Designing a nanobody against a DUF2147 domain-containing protein from Bacteroidota

Target sequence: MKILINLFGIGFILLFSHFYKTESSSVEGMWLTADKLSKIQIYEENGKYHGKIAWLKQPSVNGKPVLDTKNQDESLRNKPMLGLVLLKNFIAESKNTWRNGTIYDPRSGKTYDCILTLKNSNTLDVRGYIGKPIFGKSVTFTRE

Starting nanobody, numbered sequentially rather than by an antibody scheme: EVQLVESGGGLVQAGGSLRLSCVASGITLENDILAWYRQPPGNERDWVATIKKDKTGYADSVKGRFTVSRDNAKNTLYLQMNSLEPEDTATYYCWDFDHKIWGQGTLVTVSS

Structure prediction before any mutation:
């Protein structure tokens, strides 16, 4: 009786499914910022991609949560940094590039236009710019 | 101490010209991405112009009328504003993208 062929075939399919399970070009997931002080959860909603601060290395100072105190809108300065949506409204342009979105930098209170480029499954180039992409700078996020 | 100081604002009649300056101290502007923004009364800050080395870009509303430039020897960013319209009335700010610092602003008022 050739039970081994059927069990090996099933096991082989499951092993290949495990290896092919991850969409290495997908931007969604948990990303460590270049300074290693925060993790950004990138997610899709209604055909657009966003990113929120899901983790902070130091979420509290003197027993108080860290707030968005540099926001140019005074009414928003009491909002917690944890859970802040800082990547907004990206649209997939290709399997490795998302455009037309913005990045908010809570350290300066400034919002920039932004391009996300997946360099490989674990490395994301985040380019913030003013006006046109040539007027910008890039930092690297790494997948967790 | 690092700062950017804008000057050259004032009252000007429609159709007139004005040149704004942004002088840096404590940093060198030469290779930085530098921008002008403006904040009309009761509104948000709007992008006006950006310069990086010899490359420039402008908002559509000012293209052809405004020119951004930099004098590296004087560590100064300029905005030449020609054919001014009342809608150009705003507080103008310079921004250094690399050092993440704003100037204090200079008020431009364009009268009819």
């Amino acid at each position: 009786m050739k039970i081994l062929i059927n069990l090996f075939g099933i096991g082989f399919i499951l092993l290949f499914s495990h290896f092919y399970k991850t969409e290495s070009s997908s931007v969604e997931g948990m990303w460590l910022t270049a300074d290693k002080l925060s993790k950004i959860q990138i997610y899709e909603e209604n055909g657009k991609y966003h990113g929120k601060i899901a983790w902070l290395k130091q979420p509290s100072v003197n027993g108080k949560p860290v707030l968005d105190t540099k926001n140019q809108d005074e009414s928003l300065r009491n909002k917690p940094m944890l859970g802040l949506v800082l990547l907004k409204n990206f649209i997939a342009e290709s399997k490795n590039t998302w455009r037309n979105g913005t990045i908010y930098d809570p350290r300066s209170g400034k919002t920039y236009d932004c391009i996300l480029t997946l360099k490989n499954s674990n490395t994301l180039d985040v380019r913030g710019y003013i006006g046109k992409p040539i007027f910008g700078k890039s930092v690297t996020f790494t997948r967790e | 101490e690092v700062q950017l100081v804008e000057s050259g604002g004032g009252l000007v009649q429609a159709g007139g010209s004005l040149r704004l300056s942004c002088v840096a101290s404590g940093i060198t502007l030469e290779n930085d991405i530098l921008a002008w923004y403006r904040q009309p009364p009761g509104n948000e800050r709007d992008w006006v112009a950006t310069i990086k080395k010899d490359k420039t870009g402008y908002a559509d509303s000012v293209k052809g009328r405004f020119t951004v430039s930099r004098d590296n020897a004087k560590n100064t960013l300029y905005l030449q504003m020609n054919s001014l319209e009342p809608e150009d009335t705003a507080t103008y700010y310079c921004w250094d993208f690399d050092h993440k610092i704003w100037g204090q602003g200079t008020l431009v008022t364009v009268s009819s």

All structures and outcomes here are computed predictions, plausible but not verified by experiment.

Design 1. Mutating I to N at position 33, in the binder's CDR1, greatly weakens predicted binding to the target. In the starting design, I33 rests against target F135 and G136, whereas with asparagine the nanobody has no reliably modelled position on the target. The two side chains are similar in size, so the likely problem is polarity: an amide gives up favorable contacts with water to sit against a phenyl ring. The starting design remains the current lead.

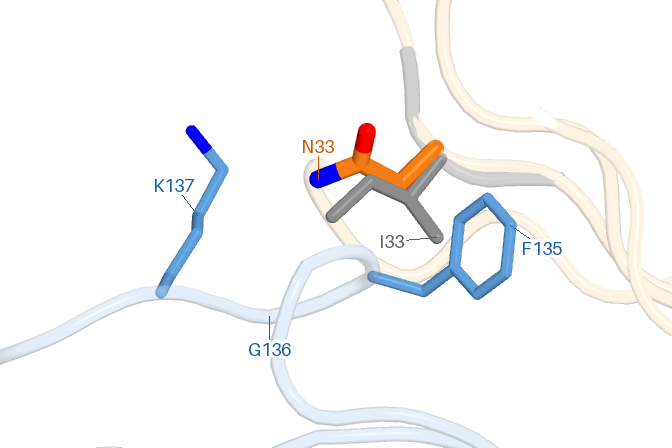
I to N at position 33, overlaid on the earlier pose, with the old side chain in gray, the new one in orange and target F135, G136 and K137 in blue. Throughout, dashed lines are the polar contacts of just the one model drawn; the text counts only contacts that most of the models share.

Design 2. D to N at position 98, in CDR3: predicted binding deteriorates versus the current lead. Binder D98 lies against target K137 and forms a salt bridge with it. Asparagine keeps nearly the same shape but drops the negative charge, and the variant's placement becomes uncertain. That points to the charge as the useful feature, and D98 stays.

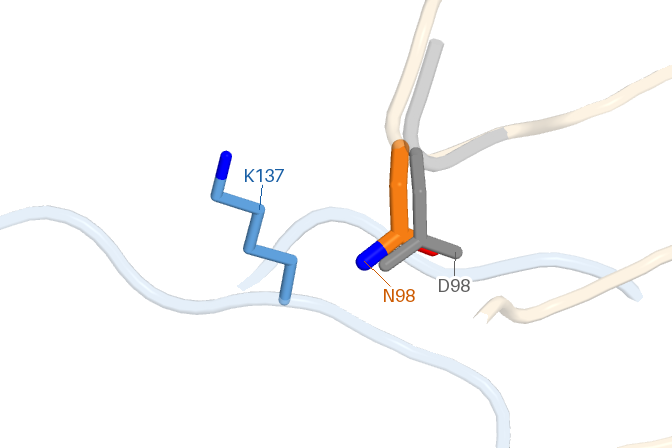
D to N at position 98, shown with target K137.

Design 3. Binding-wise, the variant with F to H at position 97 is predicted to be severely impaired. This CDR3 phenylalanine sits among target Y112, I130, G136 and K137, and with histidine no dependable binding mode emerges. Histidine is also aromatic, but its smaller, more polar ring probably covers this largely nonpolar patch poorly. The mutation is dropped.

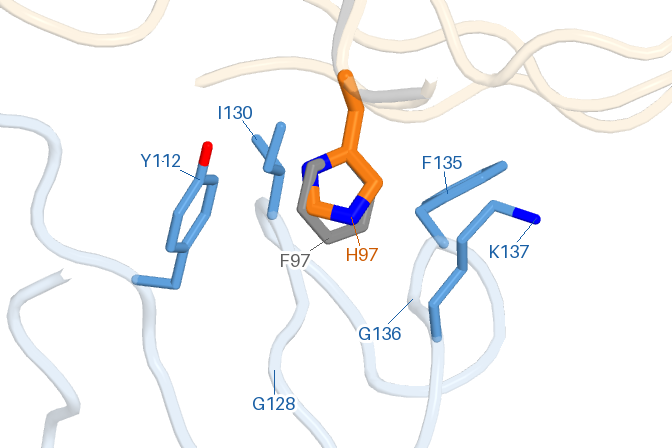
F to H at position 97, overlaid on the earlier pose, with target Y112, G128, I130, F135, G136 and K137.

Design 4. T to R at position 56, in CDR2, versus the current lead: roughly a tie in predicted binding. Threonine only grazes target F135, and arginine does the same despite its length and charge. Binder K52 picks up a hydrogen bond to the backbone of target I134, with no evident net benefit. Position 56 looks peripheral, and the lead keeps its threonine.

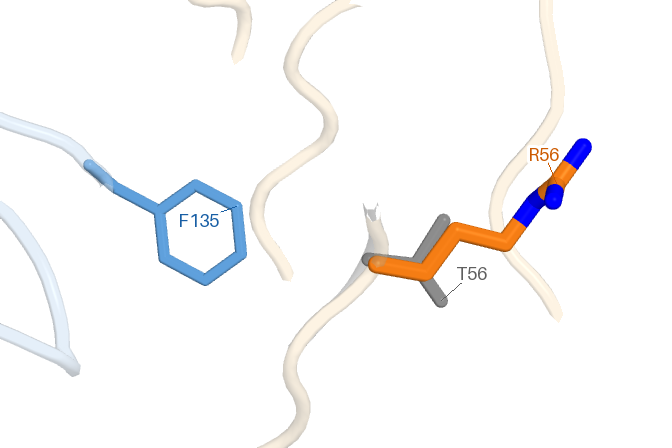
T to R at position 56, shown with target F135.

Design 5. With T to W at position 50, in CDR2, modelled engagement of the target falls sharply. Binder T50 sits against target F135, while the tryptophan variant cannot be placed with confidence. An aromatic partner for a phenylalanine is reasonable chemistry in general, but an indole probably needs far more room than this spot offers. T50 is retained.

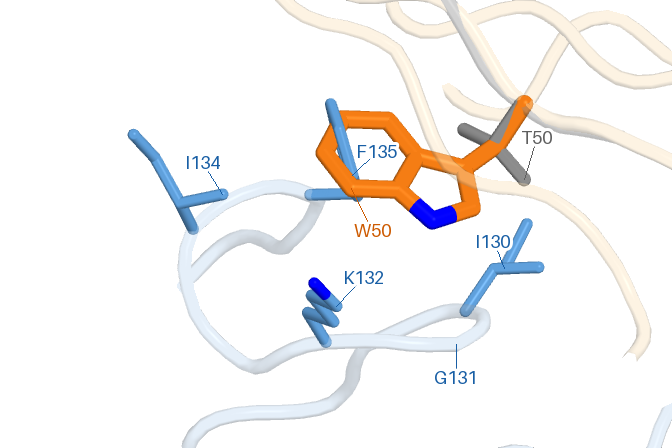
T to W at position 50, overlaid on the earlier pose, with target I130, G131, K132, I134 and F135.

Design 6. Mutating K to I at position 100, in CDR3, leaves predicted binding essentially unchanged. The lysine forms a salt bridge with target D105, whereas isoleucine only brushes target D105, R107 and S108. Binder W95 also loses its contact with target K110. Either the salt bridge is worth little, as is common for exposed ones, or removing the lysine brings a compensating benefit. The current lead stands.

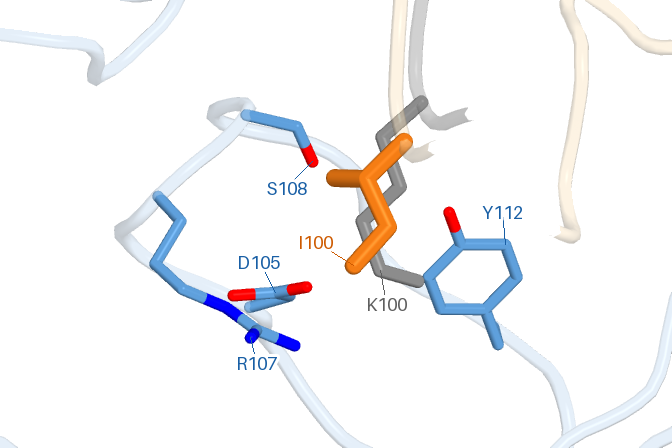
K to I at position 100, shown with target D105, R107, S108 and Y112.

Design 7. G to W at position 57, in CDR2: predicted binding deteriorates badly versus the current lead. The glycine makes only glancing contact with target F135, and tryptophan leaves the complex without a well-defined arrangement. The large ring may collide with the target loop carrying F135, or CDR2 may need the backbone freedom of glycine. This mutation cannot separate those explanations, and G57 stays.

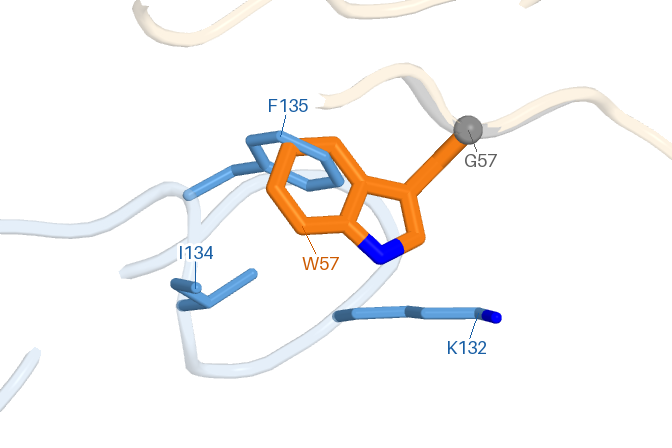
G to W at position 57, overlaid on the earlier pose, with target K132, I134 and F135.

Design 8. In terms of predicted binding, the variant with I to H at position 51 is improved. This CDR2 isoleucine has no consistent contact with the target, and histidine only just reaches target F135. The more telling change is next door, where binder T50 now presses against target I130 and hydrogen bonds to its backbone. The benefit is therefore probably indirect, with H51 adjusting CDR2 so that its neighbor sits better. This design becomes the current lead.

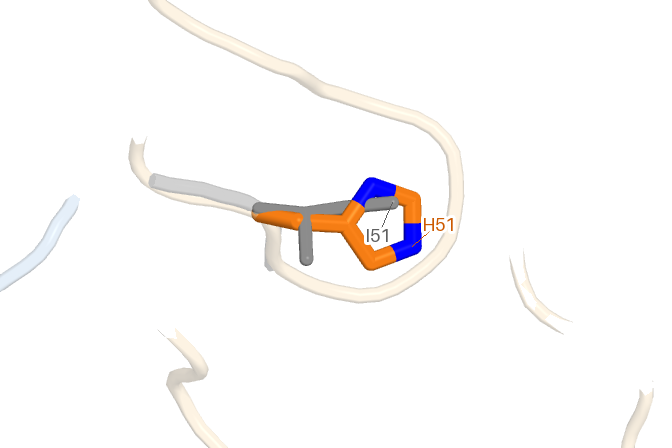
I to H at position 51, with no target residue near enough to be drawn.

Design 9. K to A at position 100 versus the current lead: a large predicted advantage to the variant. In the lead carrying H51, binder K100 no longer makes its salt bridge and merely skims target D105 and Y112. Alanine has just a faint contact with target S108, and binder D98 loses its close packing against target K137, so the contacts do not explain the gain. Since isoleucine was neutral, albeit in an earlier background, one possibility is that this position benefits from less bulk. A100 joins H51 in the current lead.

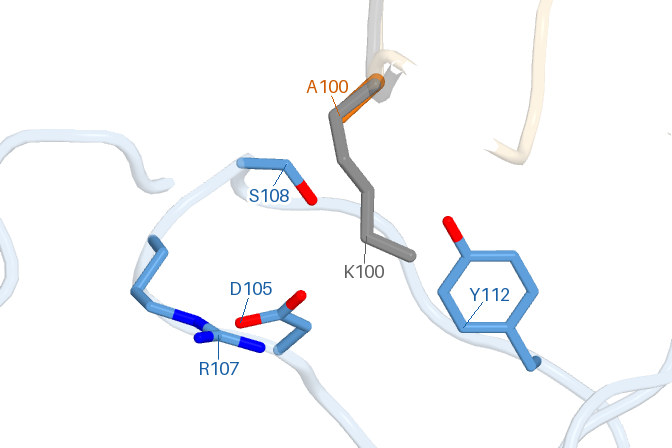
K to A at position 100, shown with target D105, R107, S108 and Y112.

Design 10. With F to W at position 97, modelled engagement of the target strengthens. The phenylalanine in the lead contacts target Y112, G128, I130, G136 and K137. Tryptophan keeps all of these, extends to target Y129 and adds a hydrogen bond to target Y112. The target's glycines plausibly leave space for a broad, flat ring, and the indole NH offers a donor that phenylalanine lacks. W97 is carried forward with H51 and A100.

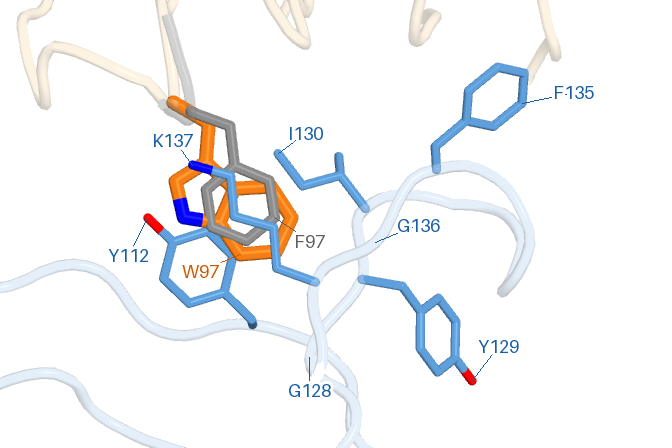
F to W at position 97, shown with target Y112, G128, Y129, I130, F135, G136 and K137.

Design 11. Mutating T to I at position 50 greatly weakens predicted binding. Isoleucine still touches target I130 and F135, but without a hydroxyl the hydrogen bond to the I130 backbone is gone, and binder A35 also loses contact with I130. Binder K52 gains hydrogen bonds to the backbone of target I134 and G136 but comes near the like-charged target R127, while binder K63 moves away from target K132. With so much shifting, the cause is uncertain, though leaving a backbone polar group without its partner is a likely cost. The lead keeps T50.

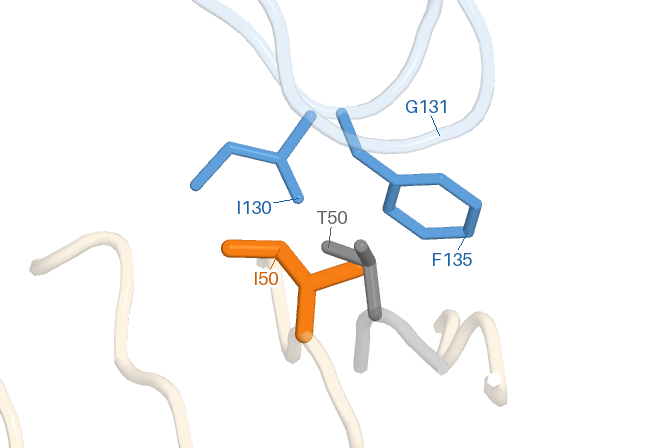
T to I at position 50, shown with target I130, G131 and F135.

Design 12. A to G at position 100: predicted binding holds about steady versus the current lead. Alanine's light touch on target S108 disappears, and glycine makes no lasting contact in its place. The methyl group apparently contributes little, which fits the idea that alanine helped by replacing a long side chain. A100 stays in the lead.

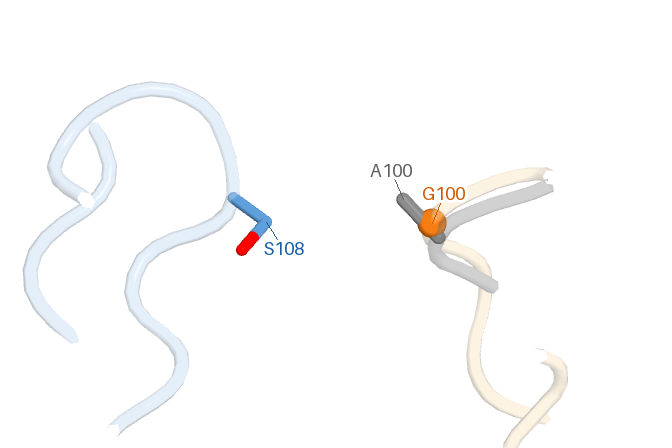
A to G at position 100, shown with target S108.

Design 13. Binding-wise, the variant with K to M at position 55 is predicted to be about unchanged. This CDR2 lysine lies along target I134 and F135, and methionine keeps the same partners. These hydrophobic residues probably use the lysine's hydrocarbon stretch rather than its charged tip, and methionine supplies a similar flexible, nonpolar surface. The lead retains K55.

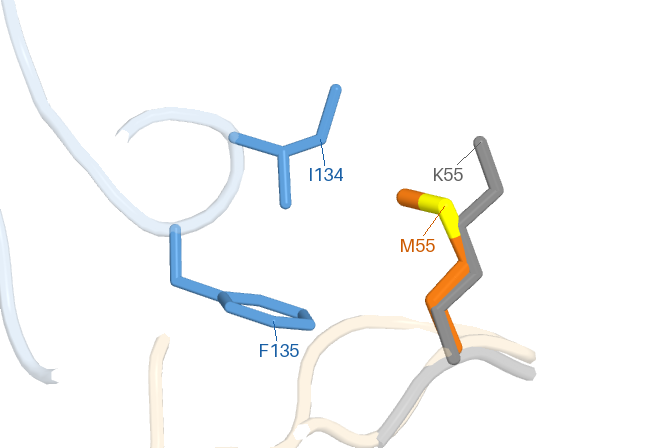
K to M at position 55, shown with target I134 and F135.

Design 14. T to D at position 50 versus the current lead: a large predicted advantage to the lead. Threonine fits against target I130 and F135 while hydrogen bonding to the I130 backbone, but the aspartate variant settles into no trustworthy binding geometry. A carboxylate cannot donate a hydrogen bond as a hydroxyl can, and burying its charge beside nonpolar side chains is probably expensive. The mutation is discarded.

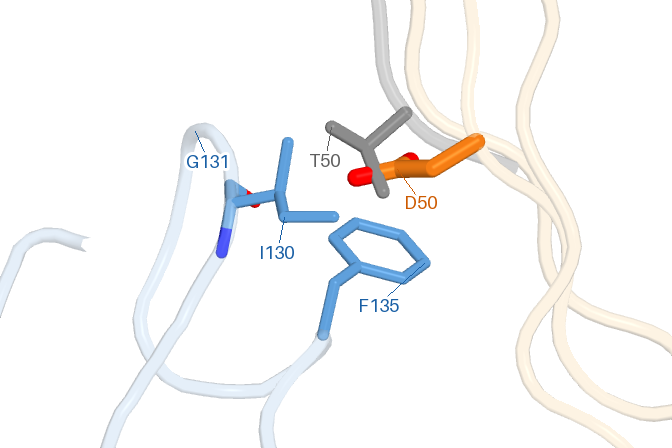
T to D at position 50, shown with target I130, G131 and F135.

Design 15. With W to M at position 97, modelled engagement of the target wanes. Methionine still reaches target Y112, I130, G136 and K137, but gives up the contacts with target G128 and Y129 and the hydrogen bond to Y112. Binder I33 also loses touch with target K137. Hydrophobicity seems sufficient to hold the pose, but a thin, flexible chain does not replace the indole's breadth and donor. W97 stays.

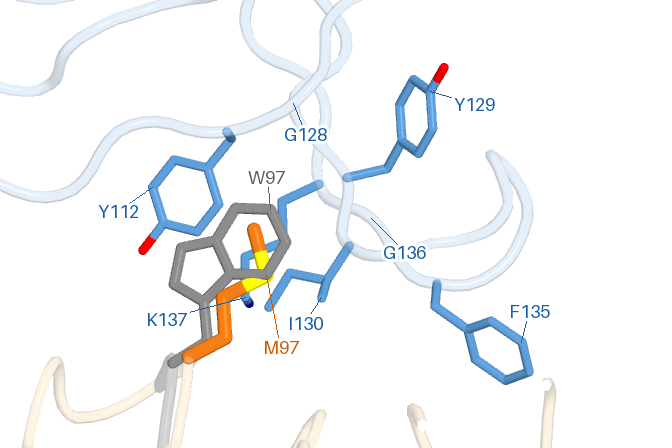
W to M at position 97, shown with target Y112, G128, Y129, I130, F135, G136 and K137.

Design 16. Mutating A to P at position 35, at the end of CDR1, strongly weakens predicted binding. Both alanine and proline contact target I130, but in the variant binder T50 no longer nestles against that residue. Proline lacks a backbone NH and restricts backbone angles, so it may distort its own strand and displace the nearby T50. The lead keeps A35.

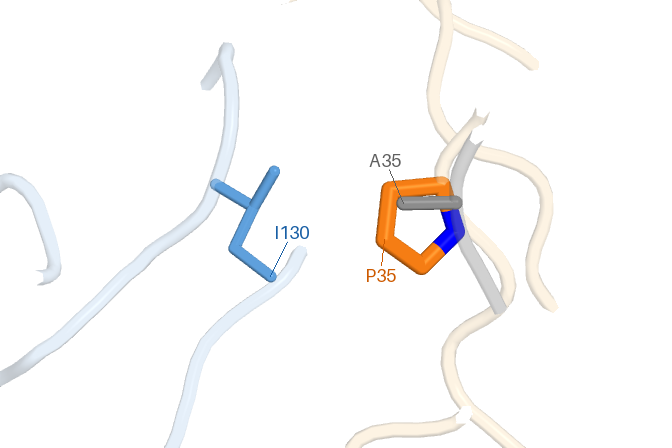
A to P at position 35, shown with target I130.

The best design overall is design 10, which combines I to H at position 51, F to W at position 97 and K to A at position 100. It is predicted to bind far better than the starting nanobody, and its interface is modelled with confidence.

Final sequence: EVQLVESGGGLVQAGGSLRLSCVASGITLENDILAWYRQPPGNERDWVATHKKDKTGYADSVKGRFTVSRDNAKNTLYLQMNSLEPEDTATYYCWDWDHAIWGQGTLVTVSS

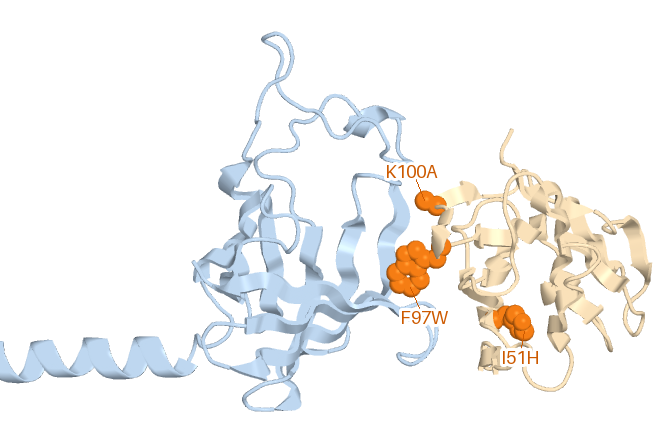
The whole final complex, with the target in pale blue, the binder in pale orange and the side chains that differ from the start as orange spheres.

Taken together, the predictions favor a binder that covers the target's largely nonpolar stretch from G128 to K137, along with nearby Y112, and adds well-placed polar contacts. In CDR3, position 97 does best with a broad aromatic that can donate a hydrogen bond: tryptophan beats phenylalanine and methionine, and histidine fares very poorly. Position 98 prefers a negative charge facing target K137. Position 100 does best when small, with alanine and glycine about equal.

In CDR2, the predictions favor threonine at position 50, which is compact, touches target I130 and F135, and bonds to the I130 backbone. Histidine at position 51 appears to support that arrangement, while positions 55 and 56 tolerate the mutations tried. In CDR1, hydrophobic isoleucine is preferred at position 33 and alanine at position 35. The framework also takes part, with binder Y37 and W102 joining CDR3's W95 around target K110, and binder W47 meeting target I130 and G131, although none of these was tested by mutation.

The changes the predictions disfavor are a polar amide at position 33, proline at position 35, a bulky ring at position 50 or 57, and loss of the charge at position 98. Position 50 looks especially demanding, since trading its hydroxyl for either a nonpolar group or a charge carries a large predicted cost.